# Shaping a nanobody against a BrnT family toxin

The starting design is a 113-residue nanobody that sits across strands, loops and a helix of its target, a BrnT family toxin from Sphaerochaeta. All structures and outcomes here are computed predictions, plausible but unconfirmed by experiment.

Target sequence: MYTWDPEKSKKNKKKHGFSFEDIADVFDDPNLLDWADWEHSTLEETRYQCIGRHGIYLVIMIAYTDRNGVIRIISAREASPREKKAYYEYEEKRR

Starting nanobody: QVQLQESGGGLVQAGGSLRLSCAASGNTFSRFTMGWYRQAPGKEREFVAAINRGGIAAYADSVKGRFTISRDNAKNTVYLQMNSLKPEDTAVYYCASGLRAYWGQGTQVTVSS

The two are predicted to dock like this:
Amino acid sequence: MYTWDPEKSKKNKKKHGFSFEDIADVFDDPNLLDWADWEHSTLEETRYQCIGRHGIYLVIMIAYTDRNGVIRIISAREASPREKKAYYEYEEKRR
Amino acid sequence: QVQLQESGGGLVQAGGSLRLSCAASGNTFSRFTMGWYRQAPGKEREFVAAINRGGIAAYADSVKGRFTISRDNAKNTVYLQMNSLKPEDTAVYYCASGLRAYWGQGTQVTVSS
């Protein structure tokens, strides 16, 4: 289950070309790579980052939180060149 | 916040086996992509293996078929089973969370002929 601030989703679409609704399917990517985001976590709330595919051509980085299995999307952008390289290397080398 | 501690390194003869462990402290470890990297003296750190939260593993070509990464979510631990070890596998092995976001202190693996 996913939630988000509708106004942040609208801002994301204006800034990056996709809303949170458009890219929520990234979480269904079986090759999803995710980790804790230390720089943005607090004692009360751990933030996470993931990268995964949206469609054939996009690799998206999503910042999110997870509380009791409910994923709250905070922001999303196209993955950086370094993040894309790591994702494609992982995808190529999986067994 | 996750802190990583590697263990299980040591000296082993070629053809032997070792099992490395990486214990994470903190919240749910099972939600993270975890990986192993290694660095030999004078060389750049190189990818060895990674496992995502769904259990899908990826391996460097040089270790495919010899090394197995696995995870035990109940113990917040990821493992690297290293079989058929070669002198070329000699390195400090590092556990990592994410795409190079944080490294443990490393554990030395030395493979003698």

Numbering is sequential along each chain, and residues are the binder's unless assigned to the target. In the first binding loop, CDR1, Arg31 forms a salt bridge with target Asp66, Phe32 rests against target Trp35, Ala36 and Tyr48, and Thr33 hydrogen-bonds to target Asp34. CDR2 lies between the target's Pro30 loop and its C-terminal stretch, Tyr90 to Arg95. In CDR3, Leu99 fills a largely hydrophobic patch, Arg100 lies near target Arg82, and Tyr102 meets target Trp38. Each variant is built on, and compared with, the best design so far: the incumbent.

1. Problem: What happens when T33I+N52L makes small polar residues in CDR1 and CDR2 hydrophobic? Solution: The pair is predicted to weaken binding, and the starting design stays. No reliable pose emerges, but neither new side chain can hydrogen-bond as Thr33 does to target Asp34, or as Asn52 does to target Tyr90 and the backbone of target Pro30 and Leu32. Either swap could be responsible.

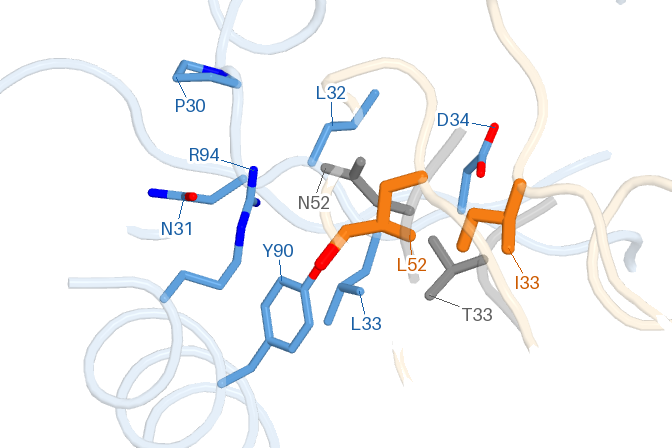
T33I+N52L near target Pro30, Asp34 and Tyr90, with old side chains gray, new ones orange and target residues blue. The close-ups each come from a single predicted structure, whose polar contacts are dashed; the text goes by what most predictions agree on, which may be fewer bonds.

2. Problem: How does T33R+G98Y+Y102L, spanning CDR1 and CDR3, fare? Solution: Binding is predicted to weaken, so the incumbent stands. Arginine replaces a compact residue lying against target Leu33 and Asp34, tyrosine adds bulk where Gly98 grazes target Trp35, and leucine removes the ring beside target Trp38. Crowding is plausible, although the variant cannot be placed with confidence.

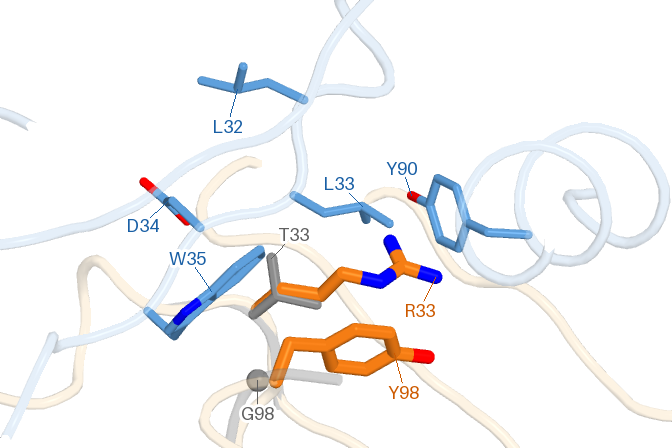
T33R+G98Y laid onto the incumbent's pose, near target Leu33, Asp34 and Trp35.

3. Problem: Does T28I+M34I+A57T, which adds branched side chains to CDR1 and CDR2, make a difference? Solution: Predicted binding is about unchanged, and the swaps are not kept. Ile28 only brushes target Tyr48, while position 34 has no lasting contact before or after. Thr57 preserves alanine's backbone hydrogen bond with target Arg95, so the interface gains and loses little.

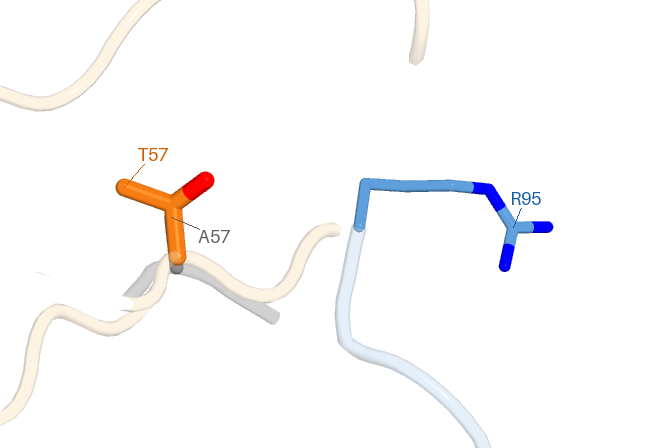
A57T beside target Arg95.

4. Problem: What follows from trimming CDR1 and CDR2 side chains with F32L+A58G+Y59F? Solution: This is predicted to weaken binding and is dropped. It removes the ring against target Trp35, Ala36 and Tyr48, and the methyl group against target Tyr90, Lys93 and Arg94. Phe59 could in principle keep the backbone bond to target Lys93. Lost packing is a reasonable guess, with no dependable pose to check it against.

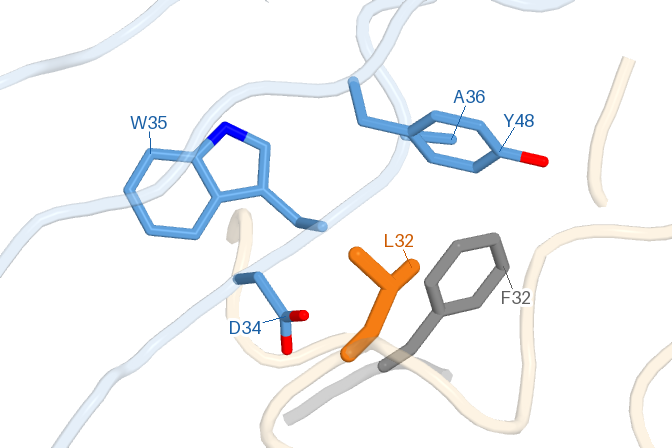
F32L laid onto the incumbent's pose, among target Trp35, Ala36 and Tyr48.

5. Problem: What about T33K+Y102L, with lysine in CDR1 and leucine in CDR3? Solution: The prediction is weaker binding, leaving the incumbent in place. The new pose is uncertain. Like variant 2, this puts a long cation at position 33 and removes the aromatic partner of target Trp38, now without touching Gly98. Nearby target Asp34 apparently does not guarantee a useful salt bridge.

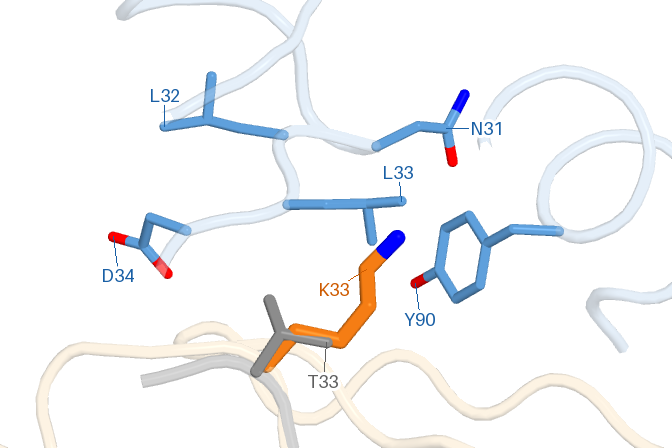
T33K laid onto the incumbent's pose, near target Leu33 and Asp34.

6. Problem: Where does enlarging CDR2 and CDR3 residues with G54N+S97E+Y102W lead? Solution: It is predicted to strengthen binding and becomes the incumbent. Asn54 hydrogen-bonds to the backbone of target Pro30, where glycine makes no stable contact. Glu97 reaches the backbone of target Ala36, whereas serine merely skims target Trp35. Trp102 keeps the contact with target Trp38 using a broader ring, and Leu99 trades target Glu83 for target Leu33. The added hydrogen bonds probably help, though no swap is isolated.

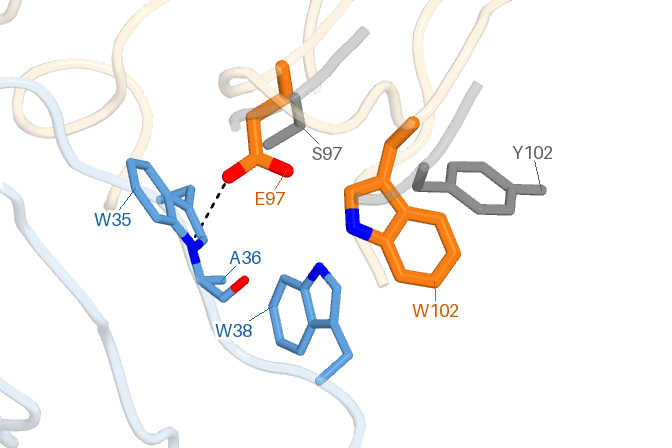
S97E+Y102W beside target Trp35, Ala36 and Trp38.

7. Problem: What does F32M+R100D do, pairing a flexible CDR1 side chain with a CDR3 charge reversal? Solution: Binding is predicted to strengthen greatly, and both swaps carry forward. Arg100 has no stable partner in the incumbent, but Asp100 forms a salt bridge with target Arg82. Met32 keeps target Ala36 and exchanges target Trp35 and Tyr48 for target Trp38, while Arg31 gains packing against target Tyr64. Matching the target's charge is an attractive explanation, but the repacking may contribute too.

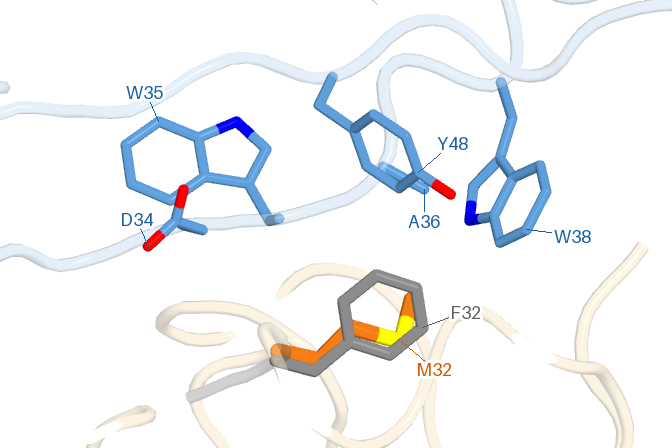
F32M among target Trp35, Ala36, Trp38 and Tyr48.

8. Problem: Suppose I56F+D100R adds a ring to CDR2 and restores the CDR3 arginine: what then? Solution: The variant is predicted to weaken binding sharply and is discarded. Phe56 reproduces isoleucine's contacts with target Pro30, Tyr90 and Arg94, whereas Arg100 forfeits the salt bridge to target Arg82. That points toward the charge reversal, although Met32 also loses target Ala36.

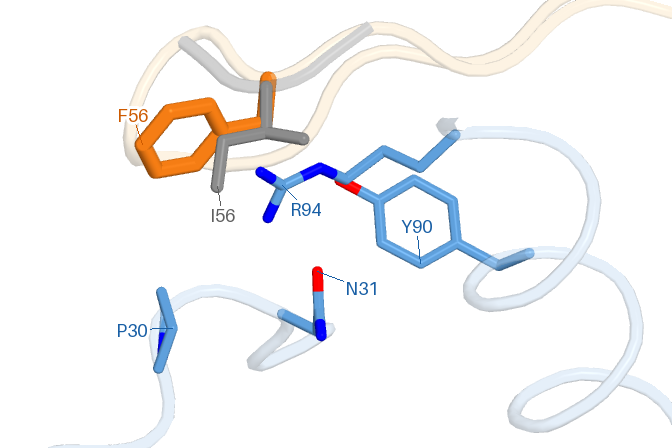
I56F near target Pro30, Tyr90 and Arg94.

9. Problem: How does R31N+A58Y, shorter in CDR1 and larger in CDR2, compare? Solution: Much weaker binding is predicted, so the incumbent remains. The binder's Asn31 offers target Asp66 a hydrogen bond in place of a salt bridge, and loses target Tyr64. Tyr58 adds contacts with target Asn31 and Leu33, but Asn52 loses its hold on target Tyr90. The new contacts seem unable to repay those lost.

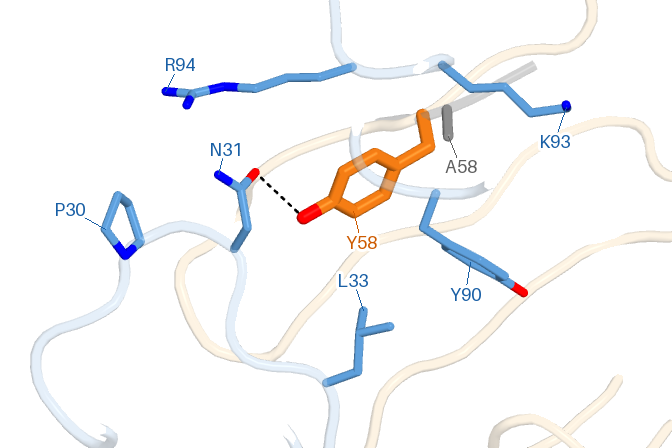
A58Y among target Asn31, Leu33, Tyr90 and Lys93.

10. Problem: What if R31L+T33K moves the positive charge along CDR1? Solution: The move is predicted to weaken binding severely and is not adopted. Leucine cannot reproduce arginine's polar bonds to target Asp66 and Tyr64, and lysine may crowd the backbone pairing with target Asp34. Both reasons are inferences, since no trustworthy pose results.

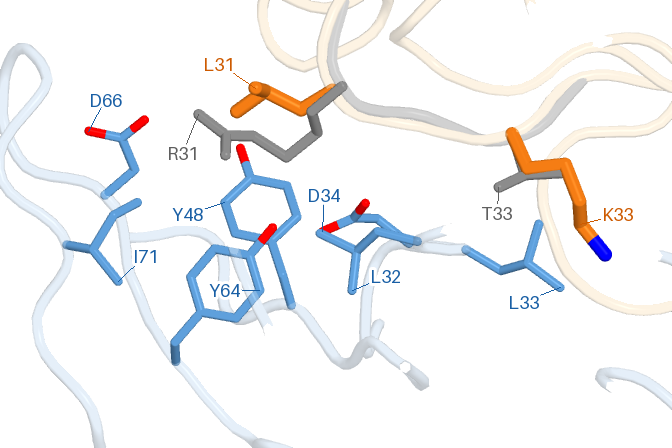
R31L+T33K laid onto the incumbent's pose, near target Asp34, Tyr64 and Asp66.

11. Problem: What comes of R31N+N52F, which neutralizes a CDR1 charge and makes a CDR2 residue aromatic? Solution: Predicted binding weakens greatly, and the incumbent holds. The variant's placement is unresolved, but it lacks both the charge that pairs with target Asp66 and the amide linking target Pro30, Leu32 and Tyr90. A phenyl ring probably fits that polar niche poorly.

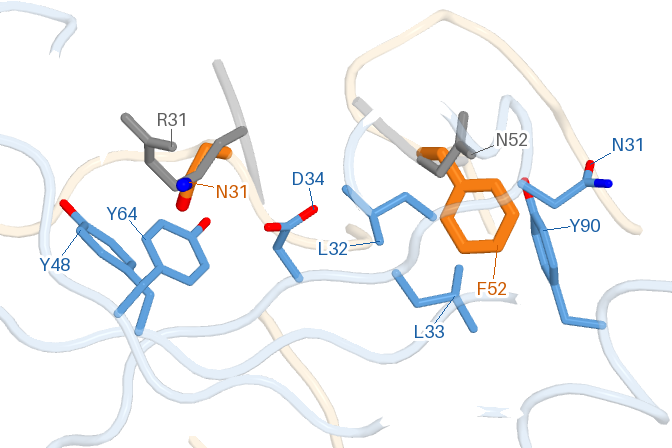
R31N+N52F laid onto the incumbent's pose, near target Leu32, Tyr64 and Tyr90.

12. Problem: Does it matter if N54A+A58N relocates an asparagine within CDR2? Solution: It is predicted to weaken binding substantially and is set aside. Ala54 loses the bond to the backbone of target Pro30. Asn58 bonds to target Asn31 but gives up alanine's fit against target Tyr90, Lys93 and Arg94. The binder shifts, and Asn52 also releases target Pro30, suggesting a disturbed loop that a new salt bridge from Arg53 to target Asp66 cannot offset.

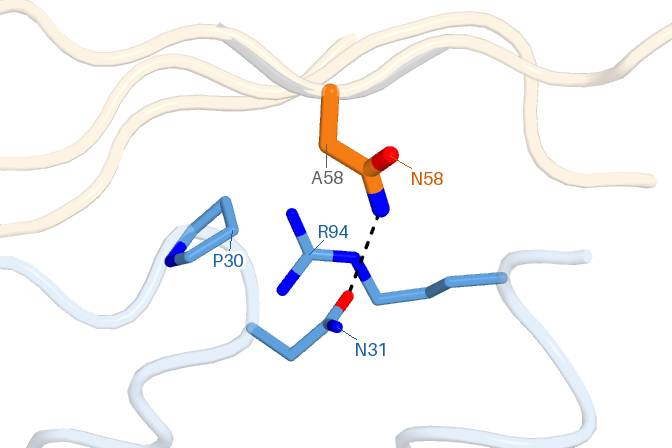
A58N near target Pro30, Asn31 and Arg94, with the old binder laid onto the new pose.

13. Problem: And if R53N+Y59R relocates an arginine within CDR2? Solution: Binding is predicted to weaken, and neither swap is retained. Asn53 reduces the salt bridge with target Asp34 to a hydrogen bond and loses target Leu32 and Tyr64. Arg59 keeps the backbone bond to target Lys93 but no longer leans on target Arg95. The bridge from Asp100 to target Arg82 also disappears, so the cost may be spread widely.

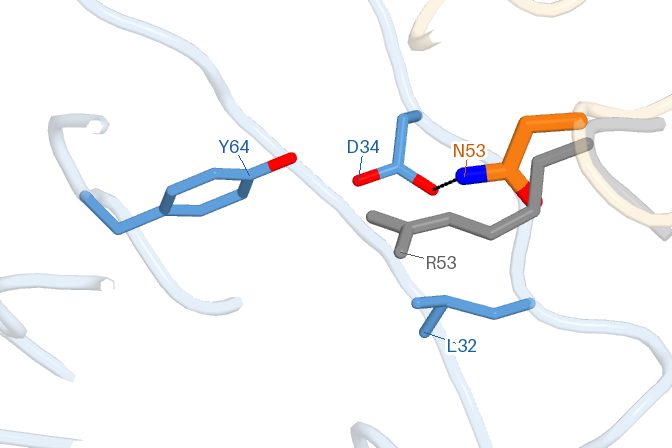
R53N beside target Leu32, Asp34 and Tyr64.

14. Problem: How is T28E+R53D+A58L, adding acids and a leucine to CDR1 and CDR2, received? Solution: It is predicted to weaken binding markedly, and the incumbent continues. With no credible pose, the reasons are tentative. Asp53 would face a like charge in target Asp34, Leu58 may overfill alanine's space by target Tyr90, and Glu28 may disturb threonine's packing against target Thr46 and Tyr48.

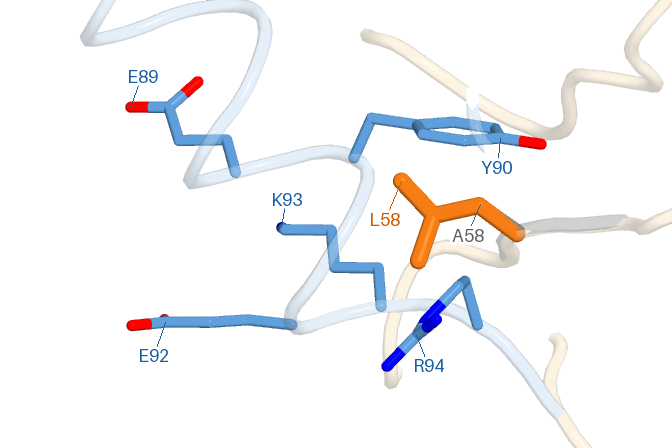
A58L laid onto the incumbent's pose, near target Tyr90, Lys93 and Arg94.

15. Problem: What results from M32Y+N54G+W102Y, a CDR1 ring plus two returns to starting residues? Solution: Far weaker binding is predicted, and the variant is dropped. Tyr32 makes only glancing contacts where methionine nestles against target Ala36 and Trp38. Gly54 loses the bond to target Pro30, while Tyr102 still meets target Trp38. Looser packing and lost hydrogen bonding may share the blame.

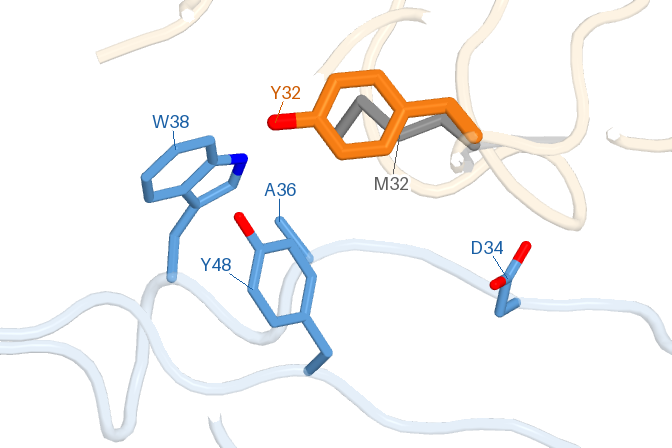
M32Y near target Asp34, Ala36, Trp38 and Tyr48.

16. Problem: What is the effect of T33V+A57D, which removes a CDR1 hydroxyl and adds a CDR2 acid? Solution: The pair is predicted to strengthen binding and gives a new incumbent. Val33, close to threonine in shape, loses a side-chain hydrogen bond but keeps the backbone pairing with target Asp34 and settles against target Leu33. Asp57 adds packing and a salt bridge to its backbone bond with target Arg95. Together these apparently outweigh Glu97's lost contacts with target Trp35 and Ala36.

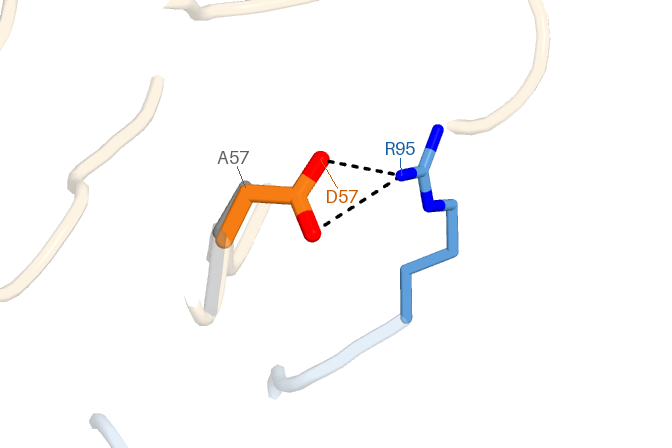
A57D beside target Arg95.

17. Problem: Where does A50P+D57T, bringing proline and threonine into CDR2, leave the design? Solution: Binding is predicted to weaken greatly, so the incumbent is kept. Pro50 touches target Tyr90 as alanine does, but Thr57 loses all of aspartate's hold on target Arg95 and only grazes target Arg94. A new bridge from Asp61 to target Lys93 does not compensate. Since Thr57 keeps the backbone bond in variant 3, proline may be altering the loop here.

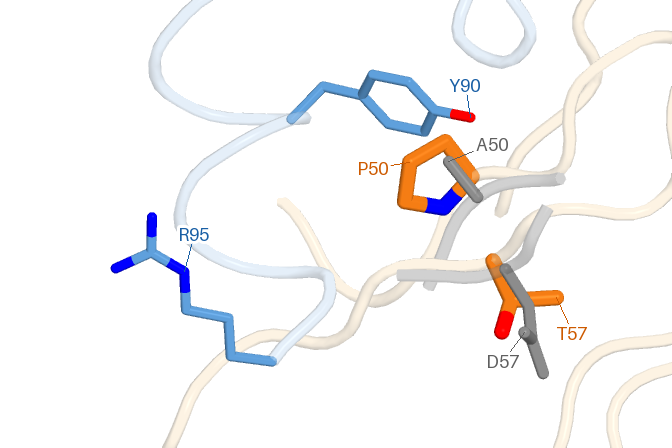
A50P+D57T near target Tyr90 and Arg95.

The best design overall is variant 16, carrying F32M+T33V+G54N+A57D+S97E+R100D+Y102W. These swaps are predicted to strengthen binding greatly over the start, and the interface is modelled with confidence.

Final nanobody: QVQLQESGGGLVQAGGSLRLSCAASGNTFSRMVMGWYRQAPGKEREFVAAINRNGIDAYADSVKGRFTISRDNAKNTVYLQMNSLKPEDTAVYYCAEGLDAWWGQGTQVTVSS

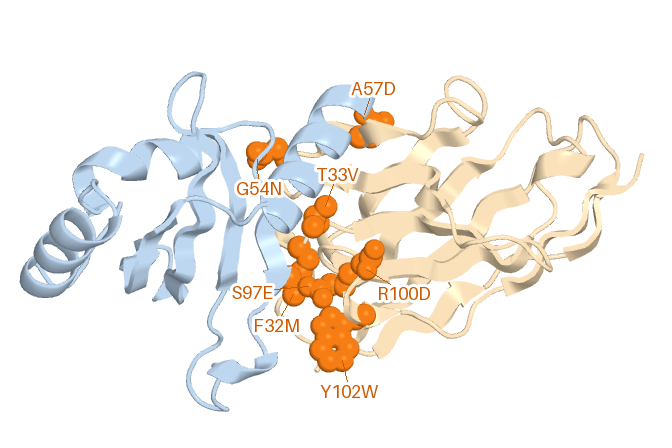
The whole final complex, with the target pale blue, the binder pale orange and side chains that differ from the start as orange spheres.

What, then, does this target want? The predictions favor charges matched locally: Arg31 and Arg53 facing target Asp66 and Asp34, and Asp57 and Asp100 facing target Arg95 and Arg82. They favor compact residues where the chains come close, with valine at 33 along the target's strand and alanine at 58 against its helix, alongside backbone bonds from positions 33, 57 and 59. Asparagines at 52 and 54 serve the backbone of the target's Pro30 loop, while Met32, Leu99 and Trp102 cover the surface around target Trp35 and Trp38.

The predictions disfavor variants with long cations at 33, hydrophobic residues at 52, replacements for Ala58, loss of Arg31 or Arg53, or a positive charge at 100. Because the swaps always come in groups, these preferences are inferred from combinations.